# Edits to an antibody Fv against a bacterial nuclear transport factor 2 family protein

Target (residues unprefixed): MSMNRAQALTALLGLPLLAQASAAEDATLALLRTQADRWDQAIVAKDRAAIEANMGADFRQIDGAGNLEDKASFVAGLLDPQLQIEPYTVEDFEIRLYGEVALLSGRTRMRGRYAGKAFESHYRYIDVYVRRNGIWQIVSVQISKIAP

Starting Fv (heavy chain H:, light chain L:, each numbered sequentially): VH: QVQLQESGPGLVKPSETLSLTCTVSGGSIDDDDYSWGWIRQPPGKGLEWIGSIYSGGYTYYNPSLKSRVTISVDTSKNQFSLKMNSMTAADTAVYYCAREEFEADGFMSNPGPYVADYWGQGTLVTVSS VL: QSALTQPPSVSGAPGQRVAISCTGSSASRYLIRGVHWYQQLPRTAPKLLIYGNDKRASGVPDRFSGSQSGTSASLVITGLQPEDEADYFCQSYSKVHRRLVFGTGTKVTVL

All structures and binding effects here were computed, and only experiments could confirm them.

Trial 1. H:Y58R + H:F107R + H:P111I + L:R98N altered three CDRs. H:Tyr58 had lain against Gln82, Ala115 and Gly116, H:Phe107 against Met110, Phe119, Tyr123 and Ile143, and H:Pro111 against Tyr114; L:Arg98 had salt-bridged Asp80. Predicted affinity decreased sharply. No reliable complex emerged, so the cause was unclear, though a charge would plausibly suit the nonpolar surroundings of H:107 poorly.

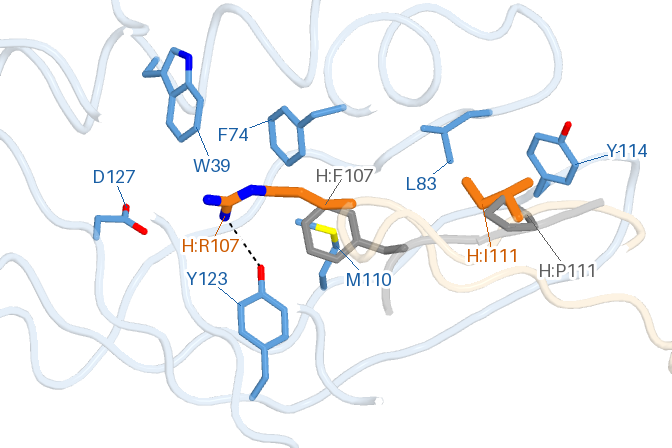
H:F107R and H:P111I near Met110, Tyr114 and Tyr123, with old side chains gray, new ones orange and target residues blue. Dashes in these pictures mark polar contacts in a single prediction; the discussion ignores those that don't recur across predictions.

Trial 2. H:D32I + H:S109G replaced a CDR-H1 aspartate that had salt-bridged Lys117 and a CDR-H3 serine that had grazed Asp63 and Ala65. Predicted binding was stronger, and this became the current lead. H:Ile32 made a backbone hydrogen bond to Lys117 while H:Asp33 took over the salt bridge, and H:Gly109 made only faint contacts. The lysine thus kept an acidic partner, which may have made the original one dispensable.

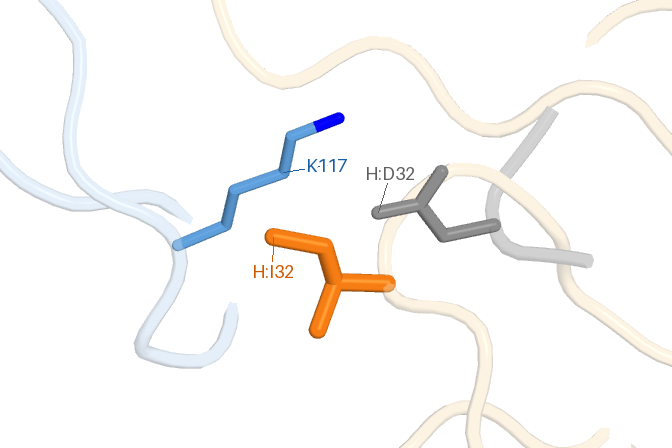
H:D32I beside Lys117.

Trial 3. H:G112Y + L:R98T changed a glycine that had brushed Tyr114 and the CDR-L3 arginine that had bonded to Asp80 and the Ala76 backbone. Computed binding went down. The pose shifted, H:Tyr112 added little, and L:Thr98 held no lasting contact. A short, neutral threonine probably could not replace arginine's reach and charge.

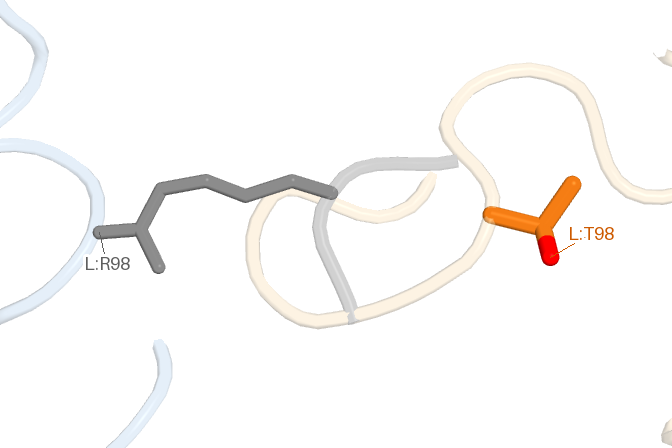
The site of L:R98T, with no target residue near enough to draw.

Trial 4. In H:Y54L + H:D105E + H:F107L + L:G34N, the outgoing tyrosine had touched Ala115 and Lys117, the aspartate had hydrogen-bonded Ser121, the phenylalanine had contacted Met110, Phe119 and Tyr123, and the glycine backbone had bonded to Asn67. The variant ranked far lower. In a shifted pose, H:Leu54 kept only Ala115, H:Leu107 kept only Tyr123, and both hydrogen bonds disappeared. Even chemically mild substitutions had apparently thinned the interface when combined.

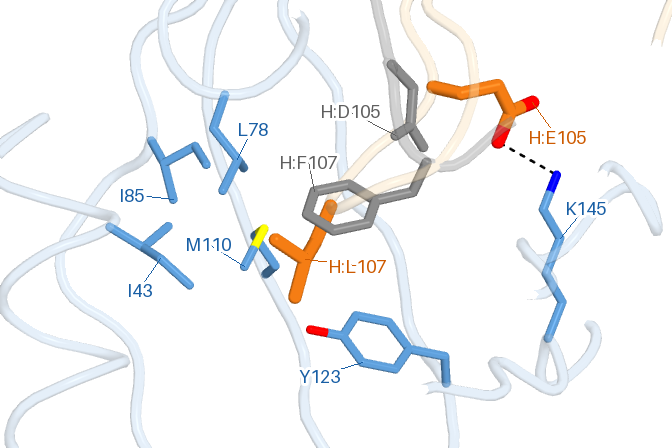
H:F107L and H:D105E with Leu78, Met110, Tyr123 and Lys145.

Trial 5. H:D105I + H:F107P + L:K95V + L:R99A again removed the Ser121 partner and the CDR-H3 phenylalanine, along with a lysine paired with Glu69 and an arginine lacking stable contacts. The variant was expected to be a much weaker binder. It could not be placed confidently on the target. Losing polar bonds from both chains may have mattered, but no edit could be singled out.

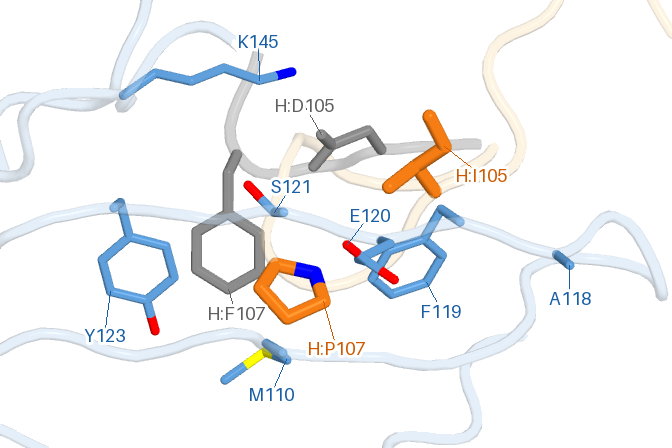
H:F107P and H:D105I near Met110, Phe119, Ser121 and Tyr123.

Trial 6. H:Y58W + H:F102V + H:G112A + L:Y30F changed residues that had rested on Ala115, met Tyr114 and Ala115, skimmed Tyr114, and touched Asp70, respectively. Computed binding went down steeply. Without a dependable model of the complex, contacts could not explain the loss.

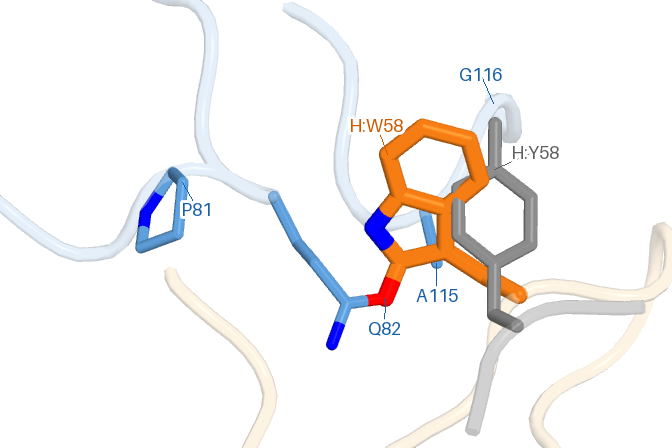
H:Y58W near Pro81, Gln82, Ala115 and Gly116.

Trial 7. H:I32Q + L:R33H replaced the isoleucine backbone-bonded to Lys117 and a CDR-L1 arginine that had touched Asn67 and salt-bridged Glu69. Predicted affinity was essentially unchanged, and the current lead stayed. H:Gln32 kept the bond, which needs no particular side chain, while L:His33 only grazed Asn67 and Glu69. This salt bridge seemed expendable, perhaps because L:Lys95 also paired with Glu69.

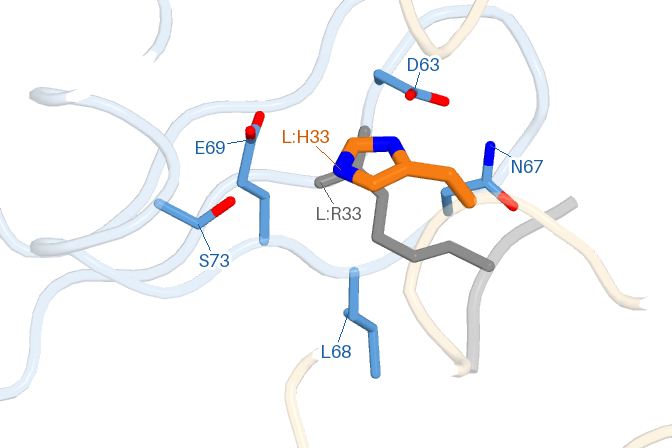
L:R33H beside Asn67 and Glu69.

Trial 8. H:F107P + L:Y30G removed the ring lying on Met110, Phe119 and Tyr123 and the ring touching Asp70. The variant ranked about level with the current lead and was not kept. L:Gly30 lost contact, but H:Pro107 settled against Leu78, Leu83, Ile85 and Met110, while H:Met108 picked up Phe74, Tyr123 and Ile143. The two nonpolar neighbors apparently compensated by repacking, so this proline alone was unlikely to explain trial 5.

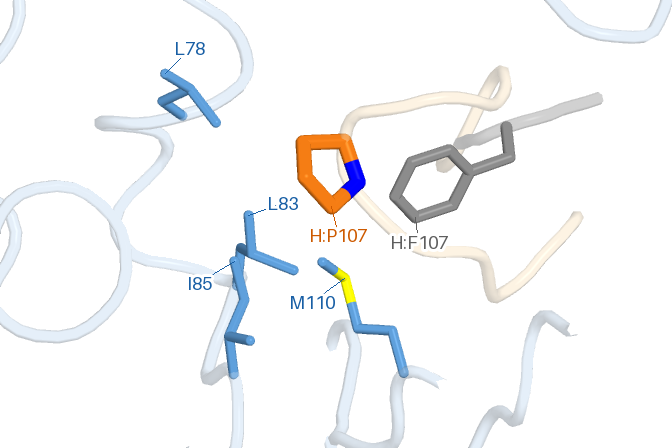
H:F107P among Leu78, Leu83, Ile85 and Met110.

Trial 9. H:E103M + H:A104M put methionines into CDR-H3, where the glutamate had scarcely reached Tyr114 and the alanine had sat against Lys117 and Phe119. Predicted binding was far weaker. No trustworthy pose was obtained, leaving it open whether the lost charge or the two flexible side chains were responsible.

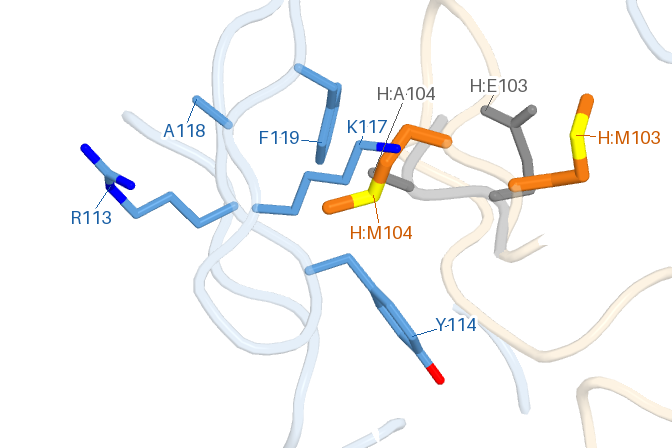
H:A104M and H:E103M near Tyr114, Lys117 and Phe119.

Trial 10. H:F107Y + H:P111I added a hydroxyl to the ring facing Met110, Phe119 and Tyr123 and replaced the proline on Tyr114. Predicted affinity decreased greatly. H:Tyr107 contacted Met110, Tyr123 and Ile143, and H:Ile111 still met Tyr114, but the pose moved, the backbone bond from H:107 to Gly64 was lost, and H:Tyr60 left Gln82. Burying a hydroxyl or losing proline's rigidity could each have disturbed the loop.

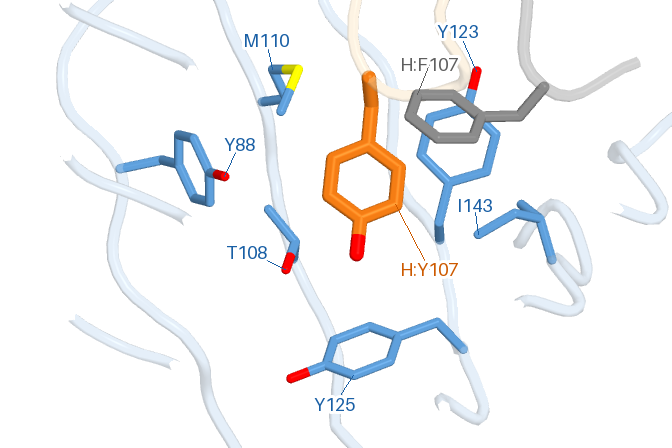
H:F107Y with Met110, Tyr123, Tyr125 and Ile143.

Trial 11. H:D105G + H:F107H + H:G112E + L:R33Y replaced the aspartate bonded to Ser121, the phenylalanine on Met110, Phe119 and Tyr123, the glycine near Tyr114 and the arginine paired with Glu69. Computed binding went down. The pose changed, H:His107 moved to Phe74, Gly77 and Leu78, and the other new residues made only glancing contacts. The more polar histidine may have been a poor match for this hydrophobic surface.

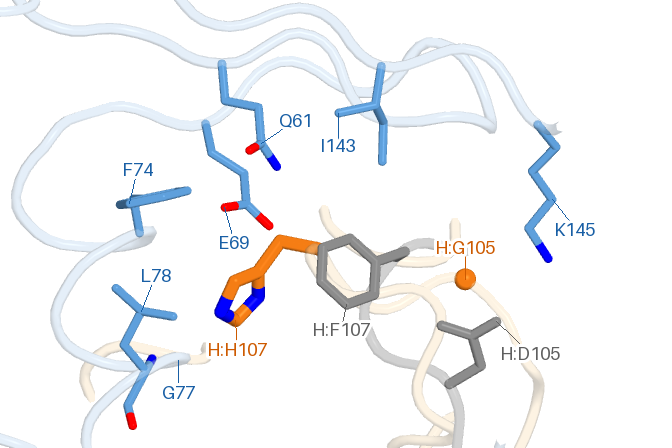
H:F107H and H:D105G with Glu69, Phe74, Gly77 and Leu78.

Trial 12. H:F102Y + H:P111T + L:Y30K + L:R98K altered two residues lying on Tyr114, the tyrosine on Asp70, and the arginine holding Asp80 and Ala76. The variant was expected to be a weaker binder. L:Lys30 and L:Lys98 salt-bridged Asp70 and Asp80, respectively, and H:Thr111 still touched Tyr114, but H:Tyr102 left that ring and the Ala76 hydrogen bond vanished. Lysine preserved arginine's charge at L:98 but seemingly not its wider bonding.

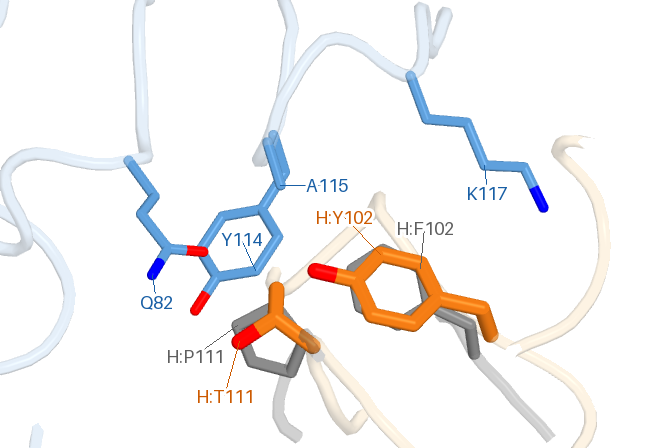
H:F102Y and H:P111T near Tyr114, Ala115 and Lys117.

Trial 13. H:A104W + L:V96F installed aromatic rings where an alanine had touched Lys117 and Phe119 and a valine had touched Ala72. The variant ranked much lower. The binding mode was left unresolved; crowding at either site was a possible but unverified cause.

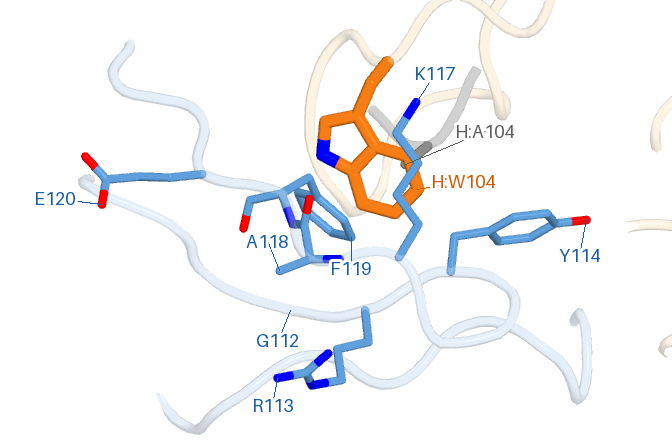
H:A104W near Tyr114, Lys117 and Phe119.

Trial 14. H:G56T + L:R33N changed a CDR-H2 glycine with no persistent contact and the arginine on Asn67 and Glu69. Predicted affinity increased, making this the current lead. In a shifted pose, H:Thr56 hydrogen-bonded Gln82 and touched Ala115, as suits a side chain with both a hydroxyl and a methyl group. L:Asn33 merely brushed Asn67. The new CDR-H2 contacts may have helped, although neither edit was tested alone.

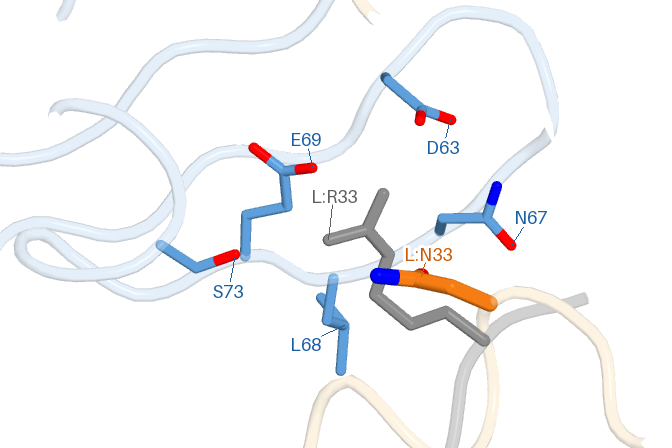
L:R33N near Asn67, Leu68 and Glu69.

Trial 15. H:F102Y + H:A104L + H:N110P + L:G34Y replaced two residues now lying on Tyr114, an asparagine hydrogen-bonded to Glu69 and a glycine without steady contacts. Predicted binding was stronger, and all four edits were kept. H:Leu104 spanned Tyr114, Lys117 and Phe119, H:Tyr102 stayed on Tyr114, H:Pro110 met Gly77, and L:Tyr34 hydrogen-bonded Asn67. Together these gains presumably outweighed the new proximity of H:Asp105 to the like-charged Asp63 and Glu69.

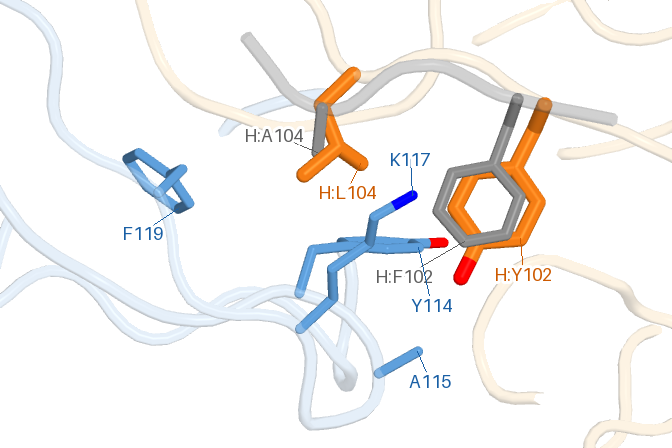
H:A104L and H:F102Y with Tyr114, Ala115, Lys117 and Phe119.

The best design combined the edits of trials 2, 14 and 15. It ranked far higher than the starting Fv, and its interface was predicted with confidence.

Final sequence: VH: QVQLQESGPGLVKPSETLSLTCTVSGGSIDDIDYSWGWIRQPPGKGLEWIGSIYSTGYTYYNPSLKSRVTISVDTSKNQFSLKMNSMTAADTAVYYCAREEYELDGFMGPPGPYVADYWGQGTLVTVSS VL: QSALTQPPSVSGAPGQRVAISCTGSSASRYLINYVHWYQQLPRTAPKLLIYGNDKRASGVPDRFSGSQSGTSASLVITGLQPEDEADYFCQSYSKVHRRLVFGTGTKVTVL

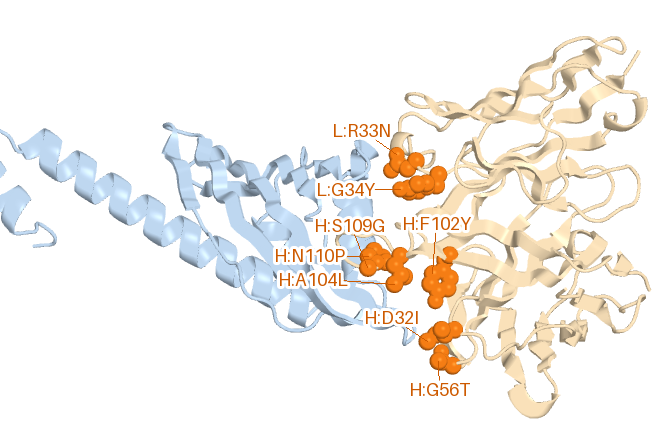
The final complex, with the target pale blue, the binder pale orange and side chains that differ from the start as orange spheres.

The predictions favored a nonpolar CDR-H3 tip, with H:Phe107 on Phe74, Tyr123 and Ile143 and H:Met108 on Ile43, Leu78, Ile85 and Met110. Around Tyr114 they favored an aromatic ring at H:102, leucine at H:104 and proline at H:111. The polar contacts came from an acid at H:33 for Lys117, lysine at L:95 for Glu69, arginine at L:98 for Asp80 and the Ala76 backbone, and tyrosines at H:60 for Asp80 and Gln82 and at L:34 for Asn67. Neither H:32 nor L:33 needed a charge.

The predictions argued against polar or charged side chains at H:107, methionine or tryptophan at H:104, and replacing H:Pro111, H:Gly112 or L:Arg98. Because every trial combined edits, these preferences remain inferences about individual positions.